The target is the aromatic ring-opening dioxygenase LigA: MTVRAGEPFDLARSAAEVAALLTAPLPAAGPAVAEGDPDSGEWRATTGEGFRAVPLWESDDDGDDDPDEAEEAAEARLDALVAELDTRWGPHHRVAVHVALLLKEEGTPVPALFDALLAEDCYGDLSVWGPLPGPGDRWVGVSVGRSDGDAPLVMAAVVSDRPILAPPPPAWL

The starting binder is a nanobody: QLQLVESGGGLVQAGGSMRLSCAASRNIRFFVLGWHRQAPGKQRELVAKILEEYSNYADSVKGRFTISRDNTKNTVYLQMNSLKVEDTAVYYCAAWDSISRGDYWGQGTQVTVSS

Predicted complex (target, then binder):
């Protein structure tokens, strides 16, 4: 559950929130800290050294929905956001976040940005732009995903002051 | 639930080529995909596996077989070249969901290599 629960998807608001990340202050050092809403504890943001991750949208948790249809609808919404950001920043590239999950399970450390996304079950591919202008160069990414068919879909955004790079494959591959 | 259906098997002469296909019933984006085979009287063995653009092969097929995937068609392929009689087996498509950790298997397709 995120602080976006119960809010409809809004393309213009989502694009504006991603753009605002370009100028967000990012800590130069220190551990990643997940912030919850003070009242509900719902995920509001995770901030760490050189990065910040936030929810943009969360699907309704209606038990009547077909899980495959819900995923397709969420992906269509992400595709609309990605298409809008492509018009602003040029073509994106993809980063497979789920490979970082496999690395963690074998005991390989991953960058804290990936840990932050995995902690919120944001396993979907990141669509990434960068370098973009900010206080220094910035990279931003967006994704949508969930842990299982019973969980809500979460659309997330991330900003980094360093390149967001594809993880290497796990050793057992 | 994921269903896998193999096709493309059959009879081929040694030195020939064959392409197996495995159609998935849903999105395979987050899966480790592979081909296994079971020859008569033997245990099932891994032939090839693929995660993203990374692939790995059994030593007995390196340089002859190529695994590939097309996520837009929810399909994984095995291109088999320079086939040998010892490649005769039932070939199974397998998928392992990197997120939910579930294993899924197809029904198998027979490949018979004649001398």

The target site includes a helical stretch bearing His98, Val99, Leu102 and Glu105, a loop at Tyr123 to Asp125, and a proline-rich tail ending in Trp172 and Leu173. Numbering runs sequentially along each chain, without an antibody scheme. All structures and binding effects here are computed predictions, and none is a laboratory measurement. Each step makes one mutation in the incumbent, the best binder so far.

Ile99 in the binder's CDR3 rests against target Tyr123 and Ser147. Does p.Ile99Met improve predicted binding? No, it makes it far worse. The variant has no reliable modelled position on the target, so it is only an inference that this spot prefers a compact, branched side chain.

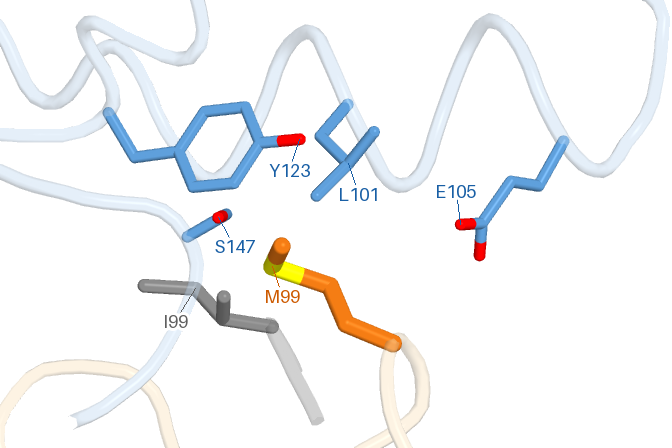
The p.Ile99Met variant is laid onto the incumbent's pose, with the old side chain gray, the new one orange, and target Leu101, Glu105, Tyr123 and Ser147 blue. Only one of the repeated predictions is pictured each time, with dashes for its possible hydrogen bonds; the text counts only contacts that most of the models share.

Asn27 in CDR1 only grazes target Glu75. Is p.Asn27Tyr predicted to give a better, worse or equivalent binder? A far worse one. Its placement becomes uncertain, and the faint original contact does not explain so large a loss.

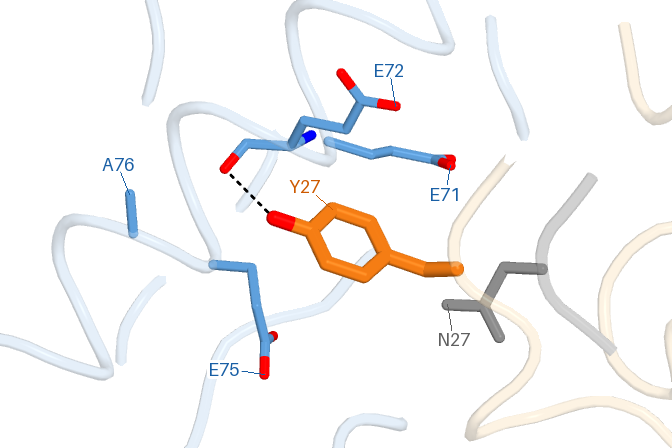
The p.Asn27Tyr mutation is shown with target Glu71, Glu72, Glu75 and Ala76.

Asn56 in CDR2 touches target Leu173 and hydrogen-bonds to its backbone. With p.Asn56Ile, would the nanobody be a poorer predicted binder? Yes, a poorer one. No dependable bound arrangement emerges; isoleucine's branched bulk may fit badly beside the end of the target chain.

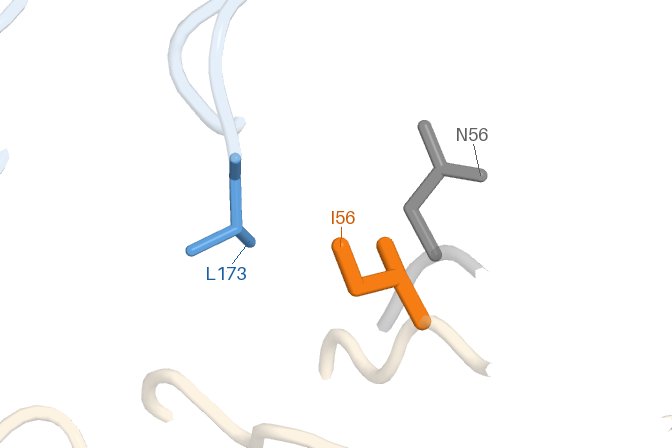
The p.Asn56Ile mutation is shown with target Leu173.

Tyr54 in CDR2 lies against target Pro169 and Leu173. Does p.Tyr54Trp send predicted binding up or down, or leave it flat? Sharply up, and this variant becomes the incumbent. Tryptophan keeps both contacts and adds target Val99 and Pro168, probably because its larger ring system spans more of the nonpolar surface between helix and tail.

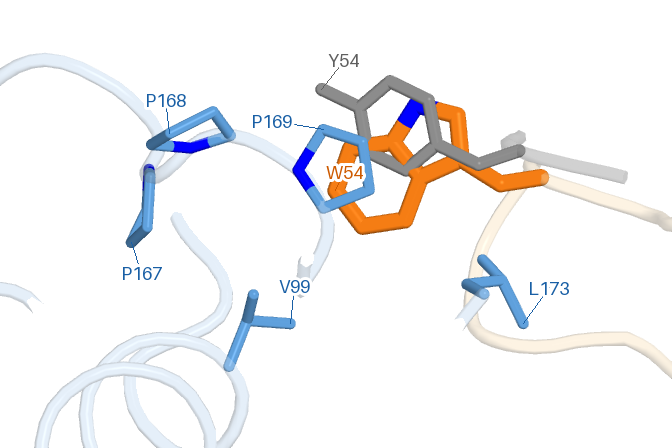
Target Val99, Pro168, Pro169 and Leu173 appear beside p.Tyr54Trp.

In this incumbent, Arg29 in CDR1 forms salt bridges with target Glu75 and Asp125. Does p.Arg29Asn improve computed affinity? No, it holds about steady, and arginine stays. Asparagine hydrogen-bonds to target Arg94 and Asp125, which may offset the lost charge pairs.

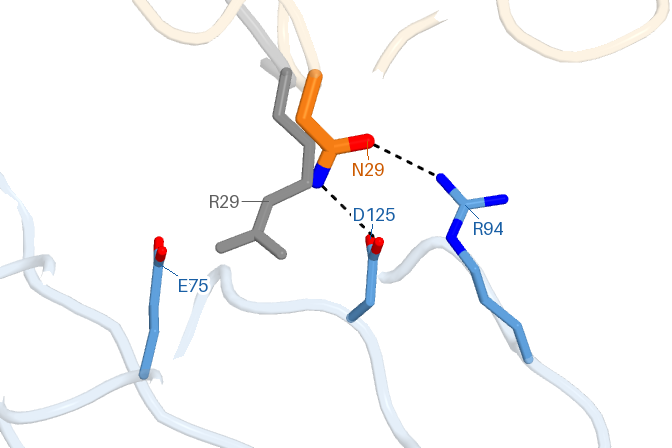
Target Glu75, Arg94 and Asp125 appear beside p.Arg29Asn.

Binder Trp54 covers target Val99, Pro168, Pro169 and Leu173. Does p.Trp54Lys improve modelled binding? No, it makes it much worse. The variant cannot be placed with confidence, and a thin, charged chain is presumably a poor substitute for a broad ring on this hydrophobic patch.

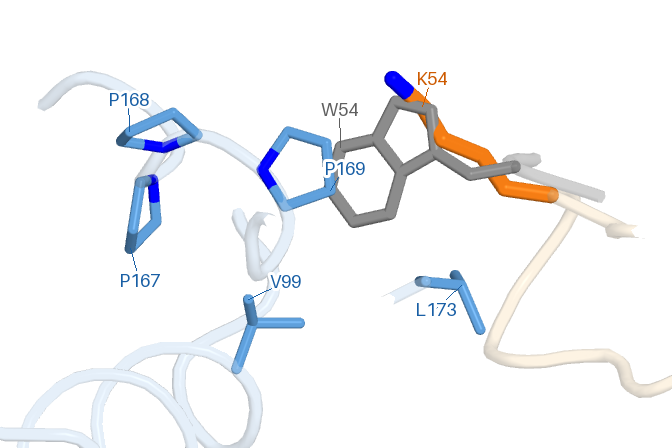
The p.Trp54Lys mutation is shown with target Val99, Pro168, Pro169 and Leu173.

This step returns to binder Ile99, against target Tyr123 and Ser147. Is p.Ile99Phe expected to make a better, worse or equivalent binder? A far worse one, with no trustworthy pose. Methionine and phenylalanine are both hydrophobic, which suggests that shape matters here as well as nonpolar character.

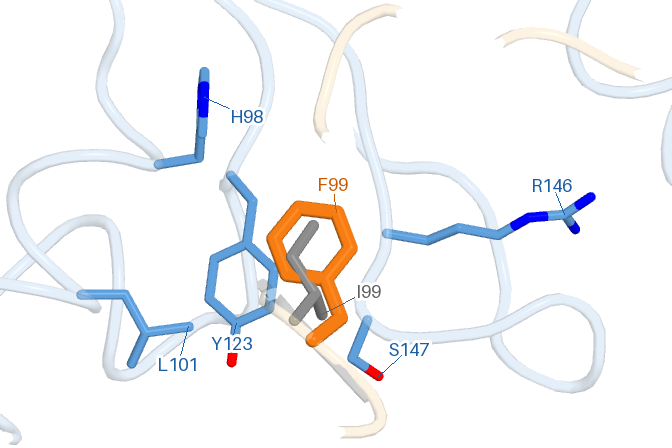
Target His98, Leu101, Tyr123 and Ser147 appear beside p.Ile99Phe.

Ser98 in CDR3 touches target Leu102. Suppose p.Ser98Val is present: is the nanobody predicted to be a poorer binder? No, a better one, and the mutation is carried forward. Valine meets both His98 and Leu102 of the target, although binder Leu51 loses its contact with target Leu102 and binder Arg101 its packing against target Glu105. A small nonpolar group likely suits this helix face better than a hydroxyl.

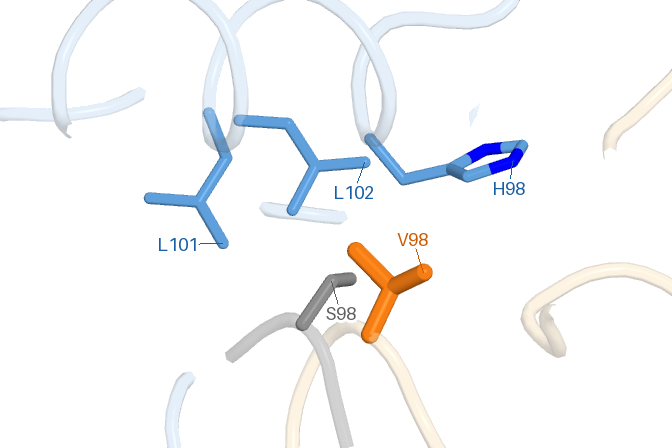
The p.Ser98Val mutation is shown with target His98, Leu101 and Leu102.

Leu51 in CDR2 now sits against target Pro170 and Leu173. Up, down or flat: where does p.Leu51Phe take predicted binding? Far down. The modelled complex is too uncertain to interpret, but a rigid ring may be too large for the space beside the tail.

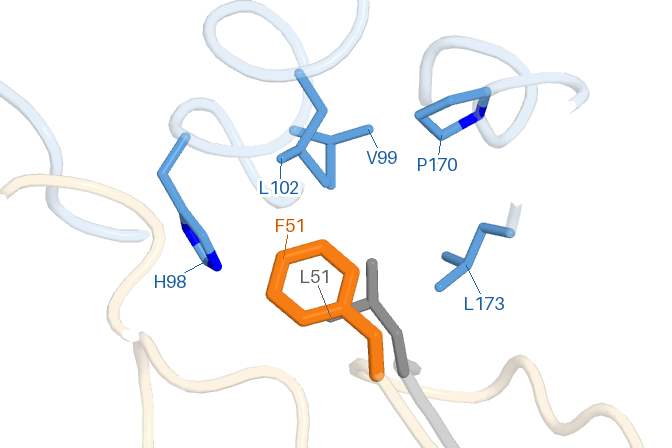
Target Val99, Leu102, Pro170 and Leu173 appear beside p.Leu51Phe.

Phe30 in CDR1 lies over target His98, Gly124 and Asp125. Does p.Phe30Tyr raise predicted affinity? Yes, it improves, giving a new incumbent. The ring keeps its contacts and tyrosine adds a hydrogen bond to the backbone of target Asp125, while binder Leu51 picks up target Val99. The added hydroxyl plausibly accounts for the gain.

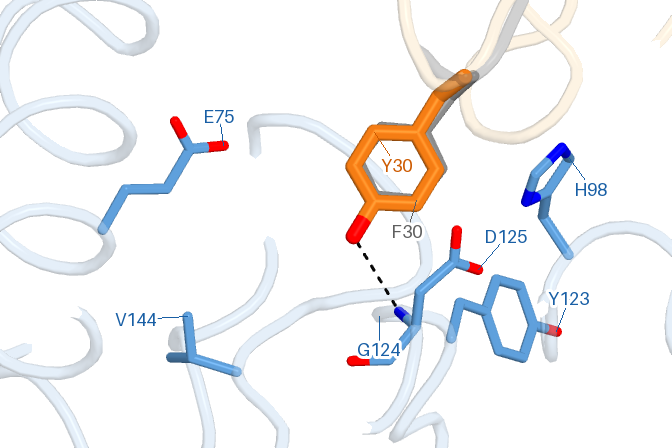
The p.Phe30Tyr mutation is shown with target His98, Gly124 and Asp125.

Binder Tyr30 thus combines ring packing with a bond to the target backbone. Does p.Tyr30Lys improve computed binding? No, it makes it worse. Lysine retains only target His98, and binder Leu51 slips off target Val99. A positive charge near target Asp125 apparently cannot replace the ring and its hydroxyl.

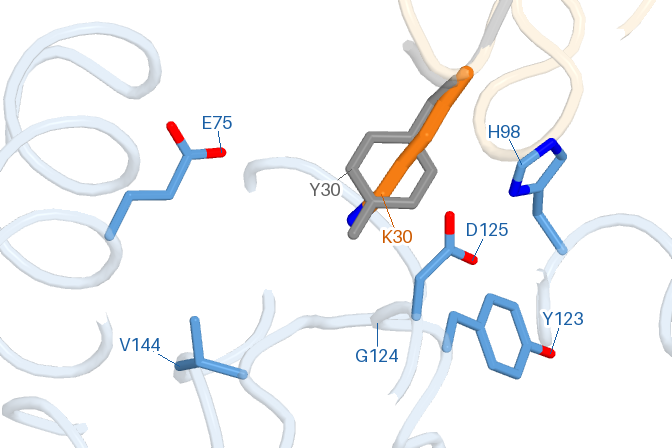
Target Glu75, His98, Gly124 and Asp125 appear beside p.Tyr30Lys.

Arg101 in CDR3 makes a salt bridge with target Glu105. Is the p.Arg101Ser variant a better, worse or equivalent predicted binder? Roughly equivalent, so the incumbent stands. Serine has no lasting contact with the target, and binder Leu51 loses target Val99. The bridge seems to add little, perhaps because water competes for both charges.

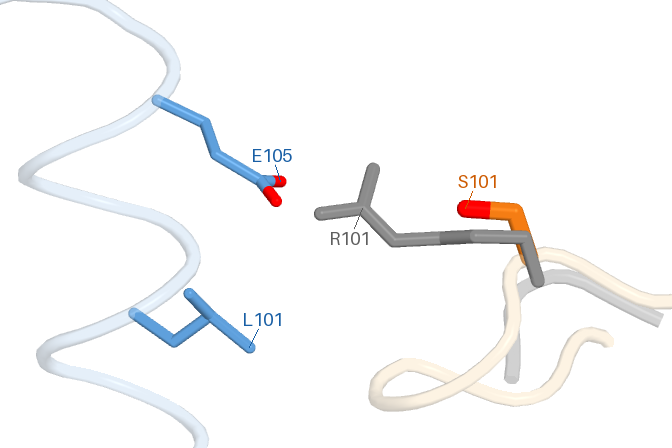
The p.Arg101Ser mutation is shown with target Leu101 and Glu105.

Glu52 in CDR2 touches target Ala96 and His98 and hydrogen-bonds to the histidine, while lying near the like charge of target Asp125. Would p.Glu52Leu make a poorer predicted binder? Yes, a poorer one. Leucine keeps only the packing against His98. Binder Arg29 leaves target Arg94 for a salt bridge with Asp125, and binder Leu51 loses target Val99. The lost hydrogen bond and packing probably outweigh the improved charge pairing.

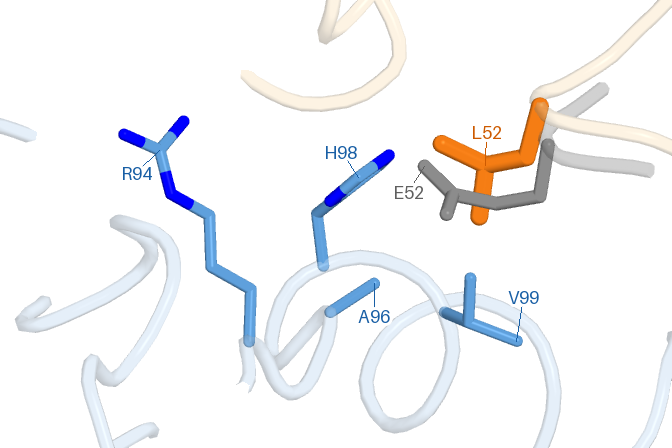
Target Arg94, Ala96, His98 and Val99 appear beside p.Glu52Leu.

Binder Trp54 still spans target Val99, Pro168, Pro169 and Leu173. Is modelled binding up, down or flat with p.Trp54Leu? Down. Leucine reaches only Pro169, suggesting that this patch rewards breadth as well as hydrophobicity.

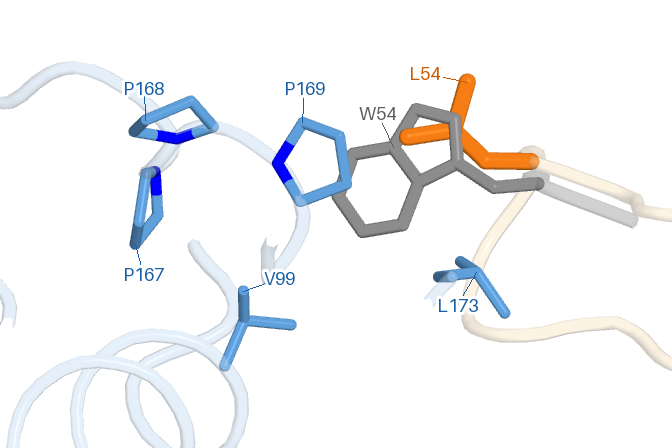
The p.Trp54Leu mutation is shown with target Val99, Pro168, Pro169 and Leu173.

This step revisits binder Asn56, which holds target Leu173 by packing and a hydrogen bond. Does p.Asn56Gly improve expected affinity? No, it is about unchanged, and asparagine stays. Glycine makes no persistent target contact, so the bond looks dispensable. The earlier isoleucine penalty more likely reflects bulk or backbone strain.

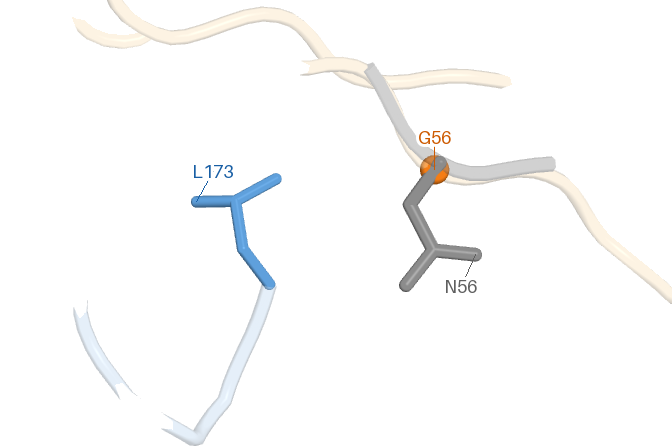
Target Leu173 appears beside p.Asn56Gly.

Binder Leu51 nestles among target Val99, Pro170 and Leu173. Does p.Leu51Val improve predicted binding? No, it weakens it. Valine holds only Leu173, and new packing by binder Val32 and Lys49 against target Trp172, and by binder Trp54 against target Pro170, does not compensate. Valine seems too short where phenylalanine seems too bulky.

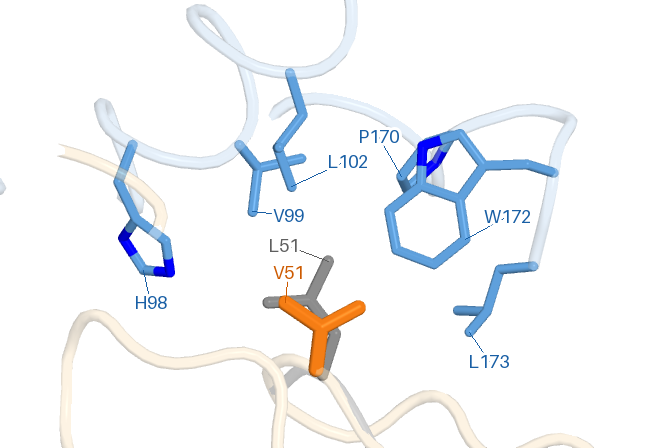
The p.Leu51Val mutation is shown with target Val99, Pro170, Trp172 and Leu173.

Binder Arg101 remains paired with target Glu105. Is the charge reversal p.Arg101Glu predicted to give a better, worse or equivalent binder? About equivalent, and it is not adopted. Glutamate puts a like charge near Glu105, while binder Leu51 and Asn56 lose their packing against target Val99 and Leu173, respectively. As with serine, charge appears to matter little here.

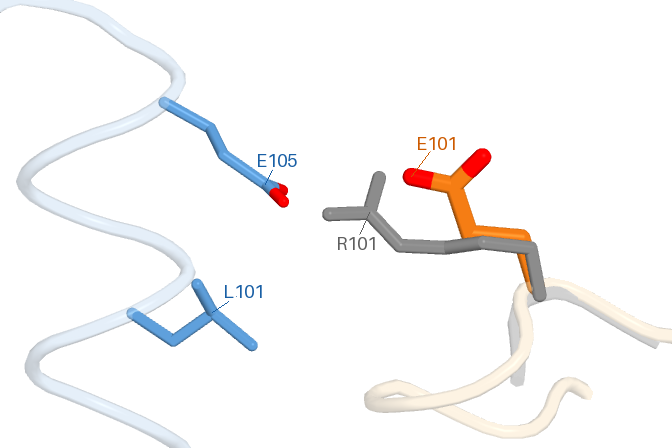
Target Leu101 and Glu105 appear beside p.Arg101Glu.

The best design overall carries p.Phe30Tyr, p.Tyr54Trp and p.Ser98Val, has a confidently modelled interface, and is predicted to bind far better than the start: QLQLVESGGGLVQAGGSMRLSCAASRNIRYFVLGWHRQAPGKQRELVAKILEEWSNYADSVKGRFTISRDNTKNTVYLQMNSLKVEDTAVYYCAAWDVISRGDYWGQGTQVTVSS

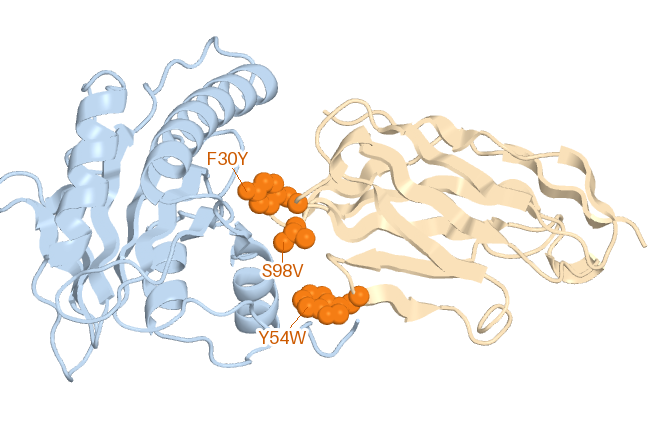
The whole final complex shows the target in pale blue, the binder in pale orange, and side chains that differ from the start as orange spheres.

Against this target, the predictions favor well-fitted nonpolar side chains supported by selected hydrogen bonds. On the binder, that means a broad tryptophan at 54 and a medium-sized leucine at 51 for target Val99 and the tail, a small valine at 98 for the helix, and isoleucine at 99 for target Tyr123 and Ser147. They also favor tyrosine at 30, bonded to the backbone of target Asp125, and glutamate at 52, bonded to target His98. Binder Lys49 and Trp96 contact the tail too, but are untested.

The salt bridges from binder positions 29 and 101 and the hydrogen bond from 56 appear replaceable. The predictions argue against lysine in place of the rings at 30 and 54, leucine at 52 or 54, resizing 51, methionine or phenylalanine at 99, and extra bulk such as tyrosine at 27 or isoleucine at 56.